The target is 50S ribosomal protein L29 from Gammaproteobacteria.

Target sequence: MYSLMDRKKPIASQYSLDKLETLVKRDIARIKGQLARMERVELDPVRASTIATYREMIDARETLLLQIREQSEQFNEKAVG

Starting antibody Fv, numbered sequentially along each chain: VH: QVQLQESGPGLVAPSQSLSITCTVSGFLLSIYYFNWVRQPPGKGLEWLGMIRISGTTYYNSALKSRLSISKDNSKSQVFLKMNSLHTDDTARYYCARKKYSGFDYWGQGTTLTVSS VL: DIVLTQSPASLSASVGETVTITCRASGNVYDMLAWYQQKQGKSPQLLVYYASTLADGVPSRFSGSGSGTQYSLKINSLQPDDFGSYYCQHHSGSSTTFGGGTKLEIK

Co-folded model of the target and the binder:
């Protein structure tokens, strides 16, 4: 059983970019599910703050997906087929 | 019940400045990202900039020197300012709420005409 | 910077037909692509986000598909109310890009 924590190389050099993409997409789906539940309940200051944080977390993951794309294009540009 | 409504001056002379206010209701402004988009007559949509939940702003690089976006969470208002207007800035100006990767609600837009 | 190229620029179709509009991105956008409908004189309305997720209240005859650099919006059983312009959009963490639009004329 492989774990990301068991690899000793830098994350960009140790992981398949395809595998990292899958994990990030899954994480977005989980956070979106939590948001959907929270948005169905009346807001108070604590819940509003939590919702804001989760939306920022989704945005960060979306940005990470774009960074993965950039890394993959660099590898593909060096790989002559 | 989600509403966004832009209000602005309508007609402005060249070299003057534009201020448009987007007033929102039916939701908390503080928990969403907001964007400004314009559309010249008969043309497509052009993104102007955004303000994040944190208040950090990003702008269309071609227009950055002339744009300022801000908000007041307590008044449920987002503001757009644009300096040094040209006739090419004639357009309908929209504010839009971002949720996830889409703009799920838009105002009706306000028309700006820049004419001497 | 990502450039979105829509095709066709315009099309005409009859009520009841099925149409497909395409959006090609200059690089992988990781399904962060949305579709909007803009009827004449109205604001854009979100149809699809995350490439294939229908926005609330959008009829199921609209569907989005695609991945990587190639995305499509399909409209089944065209209704008279479907004419207007359609835009694809990619939103990054710091910028947004719209496609050039597709004008759909019915009849």
């Amino acid at each position: 059983m492989y774990s990301l924590m068991d690899r000793k190389k830098p994350i960009a050099s140790q992981y398949s970019l395809d595998k990292l993409e899958t994990l990030v997409k899954r994480d977005i789906a989980r956070i979106k599910g939590q948001l959907a539940r929270m948005e169905r309940v009346e807001l108070d200051p604590v819940r509003a703050s939590t919702i804001a944080t989760y939306r920022e977390m989704i945005d960060a993951r979306e940005t990470l997906l774009l960074q993965i794309r950039e890394q993959s294009e660099q590898f593909n540009e060096k790989a002559v087929g | 019940q989600v509403q966004l409504q832009e209000s602005g001056p309508g007609l402005v002379a060249p070299s003057q400045s534009l201020s448009i206010t987007c007033t929102v209701s039916g939701f908390l402004l503080s928990i969403y990202y907001f964007n400004w988009v314009r559309q010249p007559p008969g043309k497509g949509l052009e993104w102007l900039g955004m303000i994040r939940i944190s208040g950090t702003t990003y702008y269309n690089s071609a227009l950055k020197s002339r744009l300022s976006i801000s908000k007041d969470n307590s008044k449920s208002q987002v503001f757009l300012k644009m300096n040094s207007l040209h006739t090419d800035d004639t357009a309908r100006y929209y504010c839009a709420r971002k949720k996830y990767s889409g703009f799920d609600y838009w105002g009706q837009g306000t028309t700006l005409t820049v004419s001497s | 910077d990502i450039v979105l190229t829509q095709s066709p620029a315009s099309l005409s179709a009859s009520v009841g037909e099925t149409v497909t509009i395409t959006c090609r991105a200059s690089g992988n956008v990781y399904d962060m692509l949305a579709w909007y409908q803009q009827k004449q004189g109205k604001s854009p309305q979100l149809l699809v986000y995350y490439a294939s997720t229908l926005a609330d209240g959008v009829p199921s005859r609209f569907s989005g598909s695609g991945s990587g650099t190639q995305y499509s919006l399909k409209i089944n059983s065209l209704q008279p109310d479907d004419f207007g312009s359609y835009y694809c959009q990619h939103h990054s963490g710091s910028s947004t890009t719209f496609g050039g639009g597709t004008k759909l004329e019915i009849k």

All structures and outcomes here are computational predictions, and none has been measured in an assay.

Does VH Ile53Lys leave binding unchanged? No, predicted binding drops sharply, and the parent sequence stays. Ile53, in CDR-H2, rests against target Ala52 and Glu56. Lysine might seem a natural partner for the glutamate, but this candidate has no reliable modelled placement, so its contacts cannot be read. Losing a compact hydrophobic side chain beside the alanine is a possible cause.

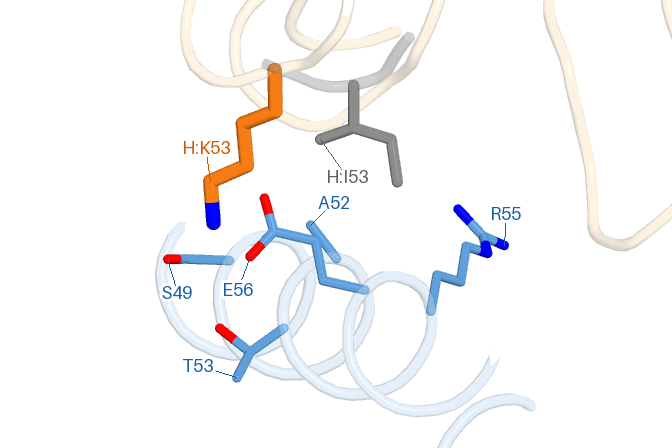
VH Ile53Lys near target Ala52, Arg55 and Glu56, with the old side chain gray, the new one orange and target residues blue. These views use one predicted model apiece and draw its polar contacts as dashes; the text goes by what most predictions agree on, which may be fewer bonds.

How does VL Tyr30Ile look for binding? Promising: predicted binding improves, and this becomes the parent sequence. In CDR-L1, the tyrosine lies across target Glu21, Leu65, Leu66 and Arg69 and hydrogen bonds to the Arg69 backbone. Isoleucine keeps only Glu21 and Leu65. Elsewhere, VL His90 loses target Leu66, while VH Ile31 and Tyr32 reach target Glu42. A smaller aliphatic residue may suit the surface around Leu65 and let the antibody settle differently.

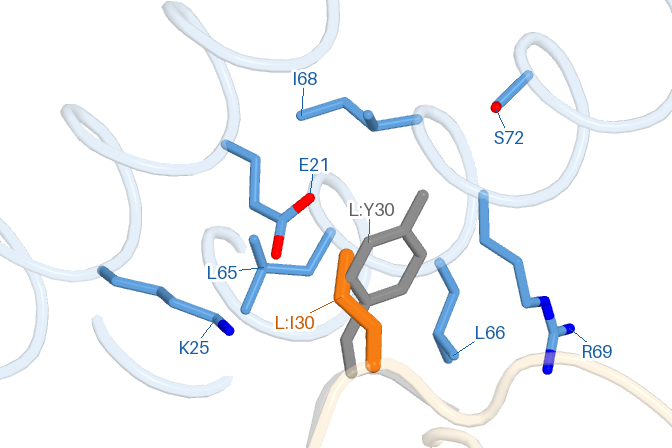
VL Tyr30Ile with target Glu21, Leu65, Leu66 and Arg69.

Is binding better or worse with VL Gly27Met/Asp31Tyr? Most likely neither, by the prediction, so the parent sequence is kept. Both mutations are in CDR-L1. Gly27 grazes target Glu73, and methionine merely grazes target Arg69 instead. Asp31 forms a salt bridge with target Lys25, whereas tyrosine lies against Lys25 and Leu65. The added nonpolar contact may offset the lost charge pair.

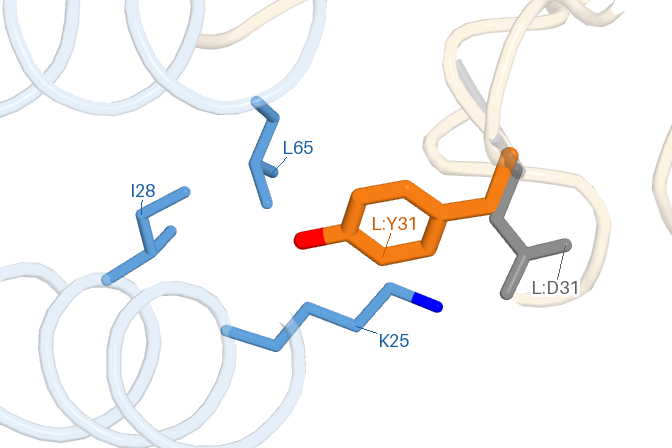
VL Asp31Tyr with target Lys25, Ile28 and Leu65.

Does VH Lys99Ile with VL Met32Leu leave binding unchanged? No, computed binding goes up, and both mutations enter the parent sequence. Lys99, in CDR-H3, pairs with target Glu39, but in the starting structure it also sits near the like-charged target Arg55. Isoleucine gives up the salt bridge and just brushes Arg55. In CDR-L1, leucine keeps methionine's contacts with target Glu62 and Leu66. The VH contacts with target Glu42 disappear. Relief of repulsion or a less flexible side chain at VL 32 could explain the gain, but neither mutation is tested alone.

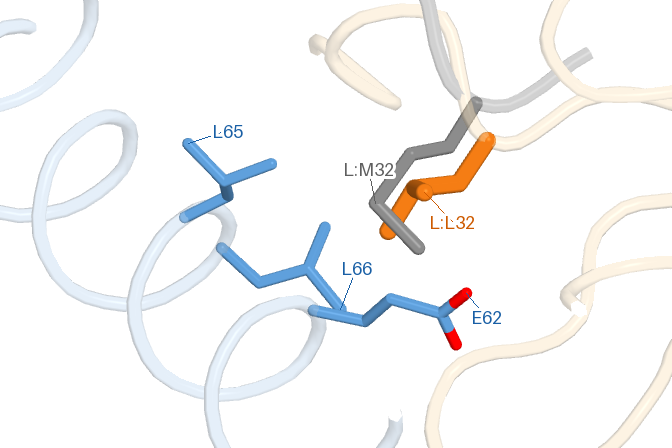
VL Met32Leu with target Glu62, Leu65 and Leu66.

How does VH Ile53Tyr/Ser54Asn look for binding? Very poor: predicted binding deteriorates greatly, and the pair is dropped. In CDR-H2, tyrosine keeps isoleucine's contact with target Glu56 but loses Ala52, and asparagine loses serine's faint touch on Glu56. A new salt bridge from VH Lys98 to target Asp59 does not rescue the candidate. Together with Ile53Lys, this suggests that position 53 favors a compact hydrophobic residue, though Ser54Asn may share the blame.

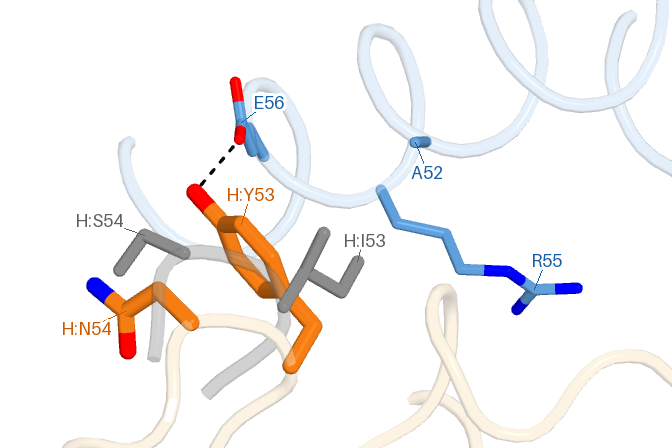
VH Ile53Tyr/Ser54Asn with target Ala52, Arg55 and Glu56.

Does binding get worse or better with VH Phe103Leu? Neither is expected, and the parent sequence keeps phenylalanine. This CDR-H3 position makes no consistent contact with the target as either residue. Exchanging one hydrophobic side chain for another away from the target probably leaves the binding surface much as it was.

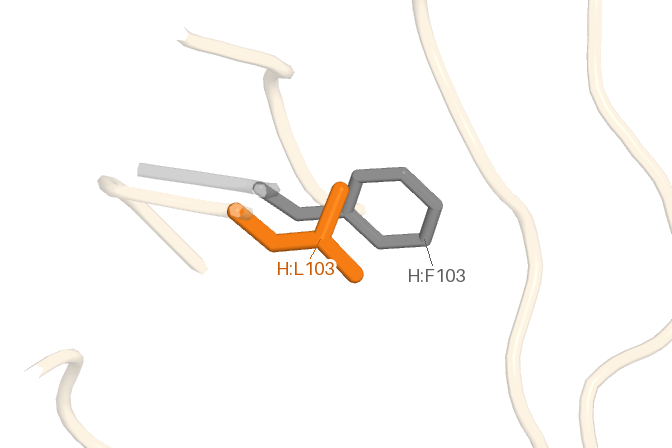
VH Phe103Leu, with no target residue close enough to be drawn.

Does VL His91Arg leave binding unchanged? No, modelled binding goes up, and arginine joins the parent sequence. His91, in CDR-L3, has no lasting contact with the target. Arginine forms salt bridges with target Asp59 and Glu62 and a hydrogen bond with Thr63. Its length and positive guanidinium group probably account for the gain, letting it span acidic residues about a helical turn apart.

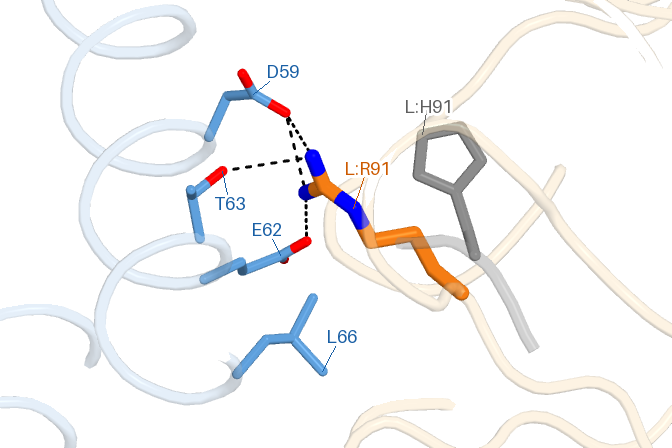
VL His91Arg with target Asp59, Glu62 and Thr63.

How does VL Arg91Glu/Ser92Leu look for binding? Poor: predicted binding deteriorates, so both CDR-L3 mutations are discarded. Glutamate loses arginine's links to target Asp59, Glu62 and Thr63 and puts a negative charge beside Glu62. Leucine makes fuller contact with target Leu66 than serine does. The charge reversal is the likelier culprit, given what arginine adds on its own, and any benefit from the leucine fails to cover the loss.

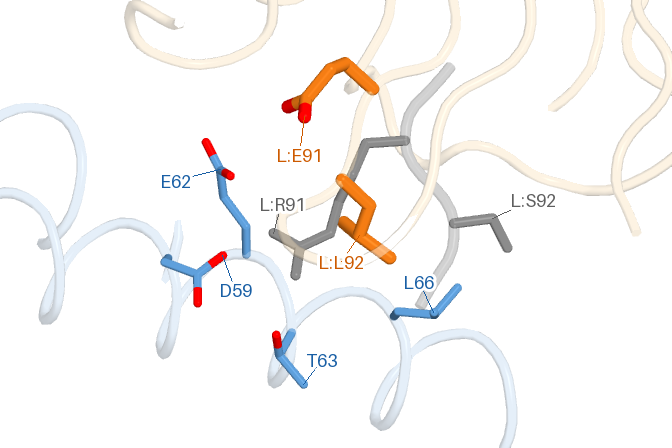
VL Arg91Glu/Ser92Leu with target Asp59, Glu62, Thr63 and Leu66.

Would VH Ser54Ala make binding worse or better? Most likely neither: the prediction hardly moves, and serine stays. Both side chains at this CDR-H2 position only skim target Glu56, so the hydroxyl seems to contribute little. The hydrogen bond from VL Arg91 to target Thr63 also vanishes, suggesting that it is not the main source of that arginine's value.

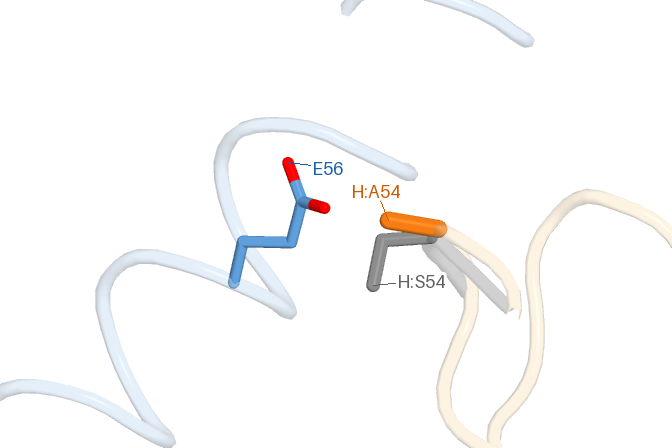
VH Ser54Ala beside target Glu56.

Does VH Tyr32Arg/Arg52Asp leave binding unchanged? No, predicted binding falls steeply, and the parent sequence stands. Tyr32, in CDR-H1, lies against target Arg55 and hydrogen bonds to it, while VH Arg52, in CDR-H2, pairs with target Asp59. Each mutation would put like charges together at the original site, which may be why the antibody shifts. In its new position, VH Arg32 pairs with target Glu77, and VH Asp52 pairs with target Lys25 and Arg69 while sitting near the like-charged Glu21. VH Lys98 loses its salt bridge to target Glu62. New salt bridges in a displaced complex need not signal a better fit.

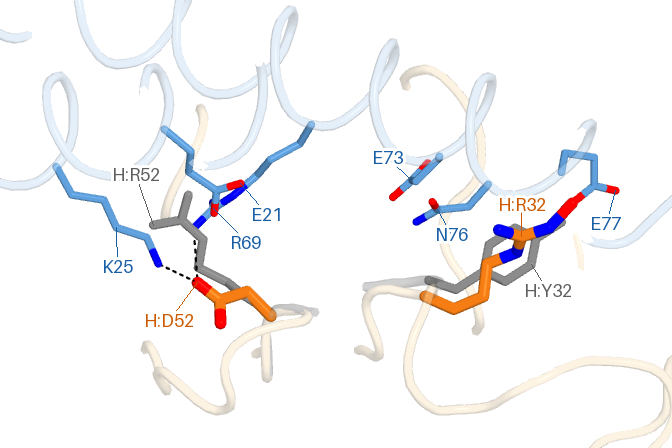
VH Tyr32Arg/Arg52Asp, with the old binder laid onto the new pose, near target Glu21, Lys25, Arg69 and Glu77.

How does VL Tyr50His look for binding? Poor: computed binding weakens, and tyrosine is retained. In CDR-L2, Tyr50 lies against target Ile28 and Glu62 and hydrogen bonds to Glu62. Histidine preserves the hydrogen bond but loses the packing. Elsewhere, VH Lys98 switches from target Glu62 to Asp59, VH Ser101 bonds to Glu62, and VH Tyr33 reaches target Glu56. These additions do not compensate, which suggests that the larger ring's coverage of Ile28 matters.

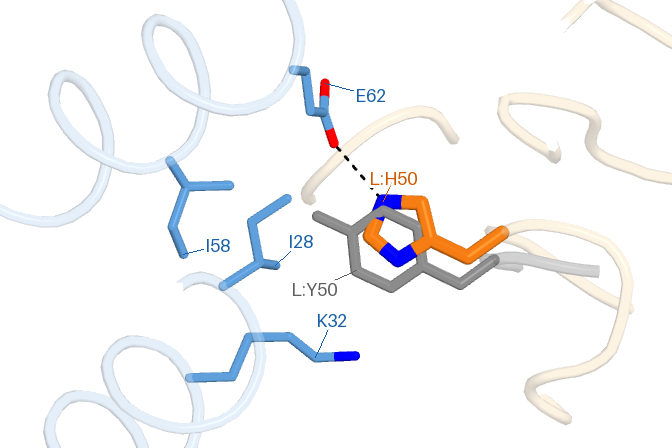
VL Tyr50His with target Ile28, Lys32, Ile58 and Glu62.

Is binding worse or better with VL Asn28Asp/Tyr49Trp? Worse, by the prediction, so neither mutation is carried forward. Asn28, in CDR-L1, rests on target Arg69. Aspartate adds a salt bridge there, plus packing and a backbone hydrogen bond with target Glu73, but brings its charge close to that glutamate. In the framework, tryptophan keeps Tyr49's contact with target Lys32 but loses the hydrogen bond. VH Lys98 and VL Arg91 each gain a link to target Asp59. The repulsion or the missing hydroxyl may outweigh these gains, and this candidate cannot tell them apart.

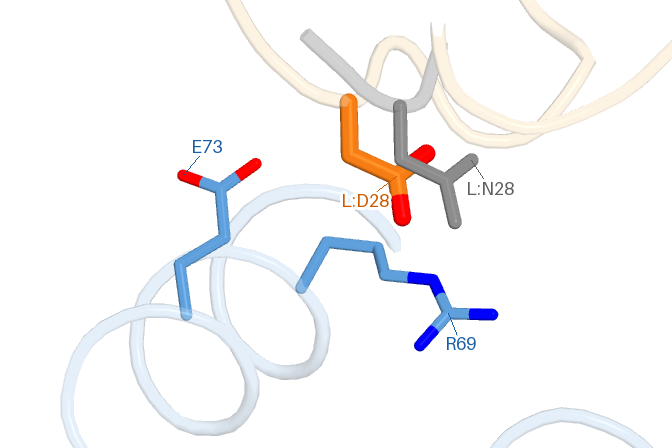
VL Asn28Asp with target Arg69 and Glu73.

Does VL Tyr50Arg leave binding unchanged? No, a large loss is predicted, and the parent sequence is kept. Arginine gives up this CDR-L2 tyrosine's contacts with target Ile28 and Glu62 and lies against the positively charged target Lys32. Other contacts go too: VH Lys98 with target Glu62, VL Ile30 with target Glu21, and VL Asp31 with target Lys25. Both replacements for Tyr50 lose Ile28, and the added repulsion may explain why arginine costs more than histidine.

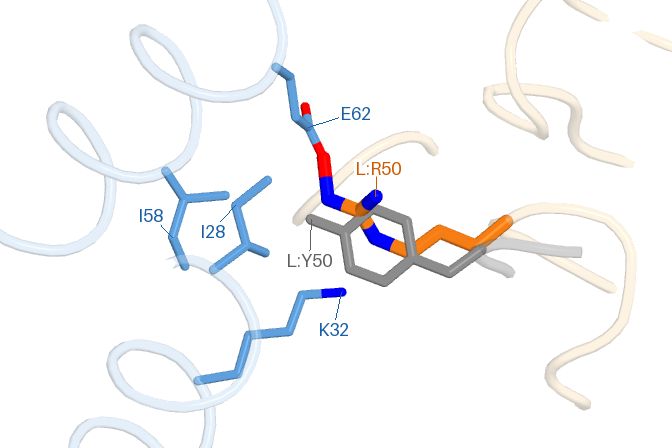
VL Tyr50Arg with target Ile28, Lys32, Ile58 and Glu62.

How does VL Ile30Val look for binding? Unremarkable, with predicted binding about the same, so isoleucine stays. In the current parent sequence, this CDR-L1 residue touches target Glu21, Leu65 and Arg69. Valine, one carbon shorter, keeps Leu65 and Arg69. The Glu21 contact therefore looks dispensable, and either branched aliphatic residue seems to suit a site where tyrosine does less well.

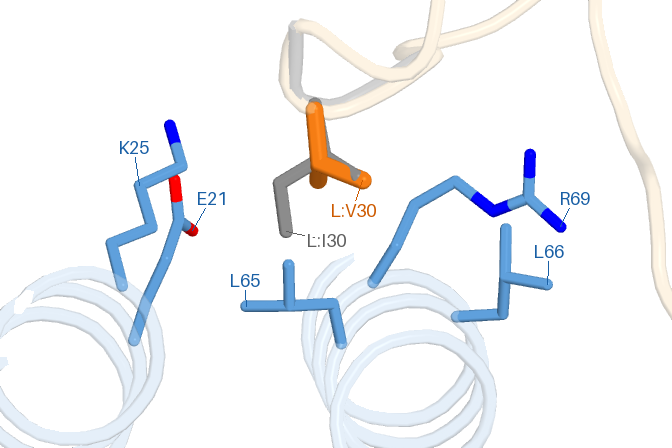
VL Ile30Val with target Glu21, Leu65 and Arg69.

Does VH Tyr33Asp make binding worse or better? Worse, most likely, as modelled, and the mutation is left out. Tyr33, in CDR-H1, lies against target Asp59, and aspartate replaces that neutral ring with a like charge. VH Lys98 also loses its salt bridge to target Glu62, and VL Arg91 its hydrogen bond to target Thr63. An extra carboxylate probably disturbs the charge pairing along this acidic stretch.

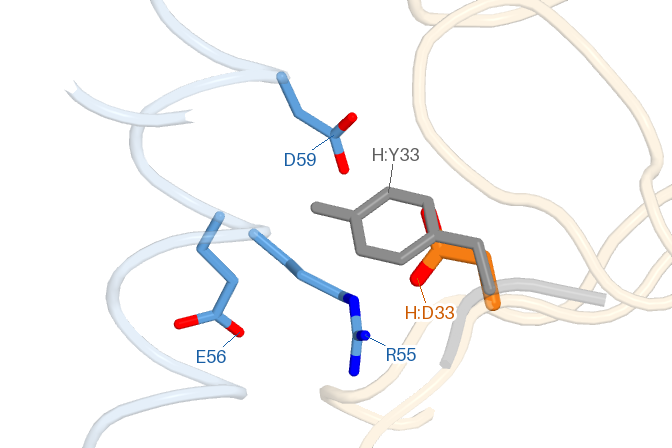
VH Tyr33Asp with target Arg55, Glu56 and Asp59.

Does VH Ile31Gln with VL Leu32Gly leave binding unchanged? No, predicted binding goes down severely, and both mutations are dropped. Ile31, in CDR-H1, covers target Ala48 and Ala52 and makes a backbone hydrogen bond with Arg55. Leu32, in CDR-L1, rests on target Glu62 and Leu66. The candidate cannot be placed on the target with confidence, so no new contacts explain the result. Making one hydrophobic residue polar and removing the other's side chain plausibly weakens both sites, but their shares are unknown.

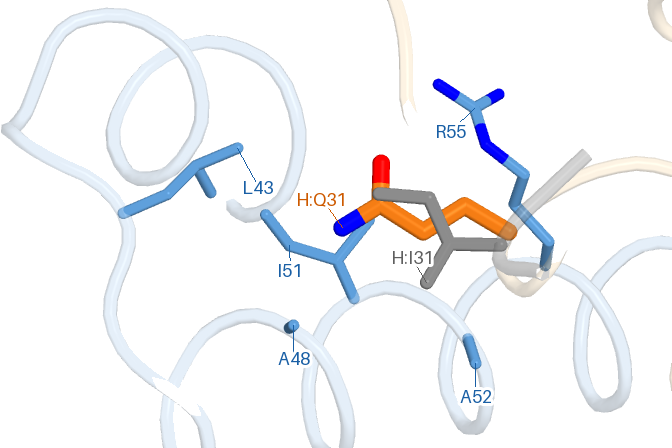
VH Ile31Gln with target Ala48, Ala52 and Arg55.

How does VH Arg52Lys look for binding? Unremarkable: computed binding is essentially unchanged, and arginine remains. Lysine at this CDR-H2 position preserves the salt bridge with target Asp59. Positive charge appears to matter more than the shape of the group carrying it, which also fits the large loss when aspartate comes in alongside VH Tyr32Arg.

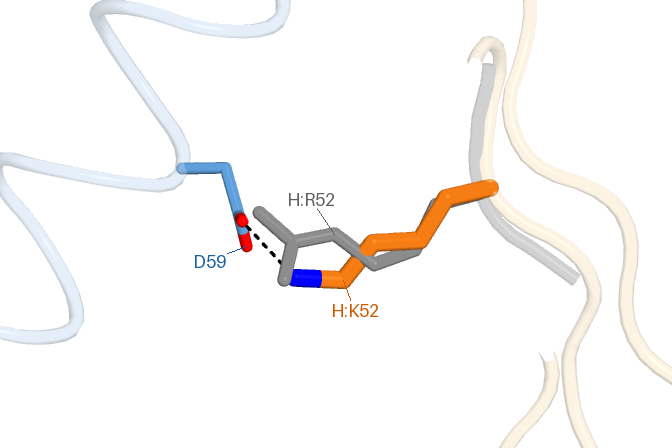
VH Arg52Lys beside target Asp59.

The best design overall carries VH Lys99Ile and VL Tyr30Ile/Met32Leu/His91Arg. It is predicted to bind far better than the starting antibody, with moderate confidence in the modelled interface.

Final sequence: VH: QVQLQESGPGLVAPSQSLSITCTVSGFLLSIYYFNWVRQPPGKGLEWLGMIRISGTTYYNSALKSRLSISKDNSKSQVFLKMNSLHTDDTARYYCARKIYSGFDYWGQGTTLTVSS VL: DIVLTQSPASLSASVGETVTITCRASGNVIDLLAWYQQKQGKSPQLLVYYASTLADGVPSRFSGSGSGTQYSLKINSLQPDDFGSYYCQHRSGSSTTFGGGTKLEIK

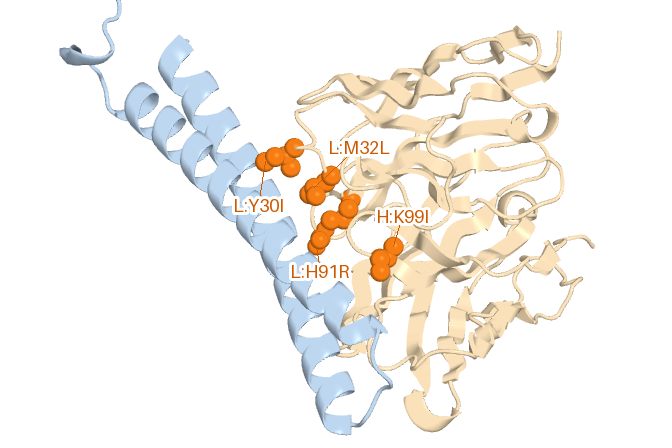
The whole final complex, with the target pale blue, the binder pale orange and the side chains that differ from the start as orange spheres.

Against this mostly helical surface, the predictions favor positive charge facing target Asp59 and Glu62. VL Arg91 reaches both, VH 52 takes arginine or lysine opposite Asp59, and VH Lys98 pairs with Glu62. They also favor compact hydrophobic side chains on either side of that acidic patch. VH Ile31 and Ile53 cover the area of target Ala48 and Ala52, while isoleucine or valine at VL 30 and leucine at VL 32 meet target Leu65 and Leu66.

Tyrosines supply both packing and hydrogen bonds. The clearest preference is for VL Tyr50 against target Ile28 and Glu62, followed by VH Tyr33 against target Asp59. VH Tyr32 on target Arg55 and VL Tyr49 on target Lys32 also look worth keeping, though each is changed only as part of a pair. VH Leu28 on target Leu43 and VH Tyr100 on target Lys32, Leu35 and Ile58 remain untested, while VH 54 and 103 tolerate conservative changes.

The predictions disfavor acidic residues facing target Asp59 or Glu62 and positive charge beside target Lys32, and probably beside Arg55. Candidates with lysine or tyrosine at VH 53, or with VH Ile31 and VL Leu32 both replaced, fare especially poorly. Extra contacts alone are a weak guide: the favored designs match the local charge while keeping the hydrophobic patches covered.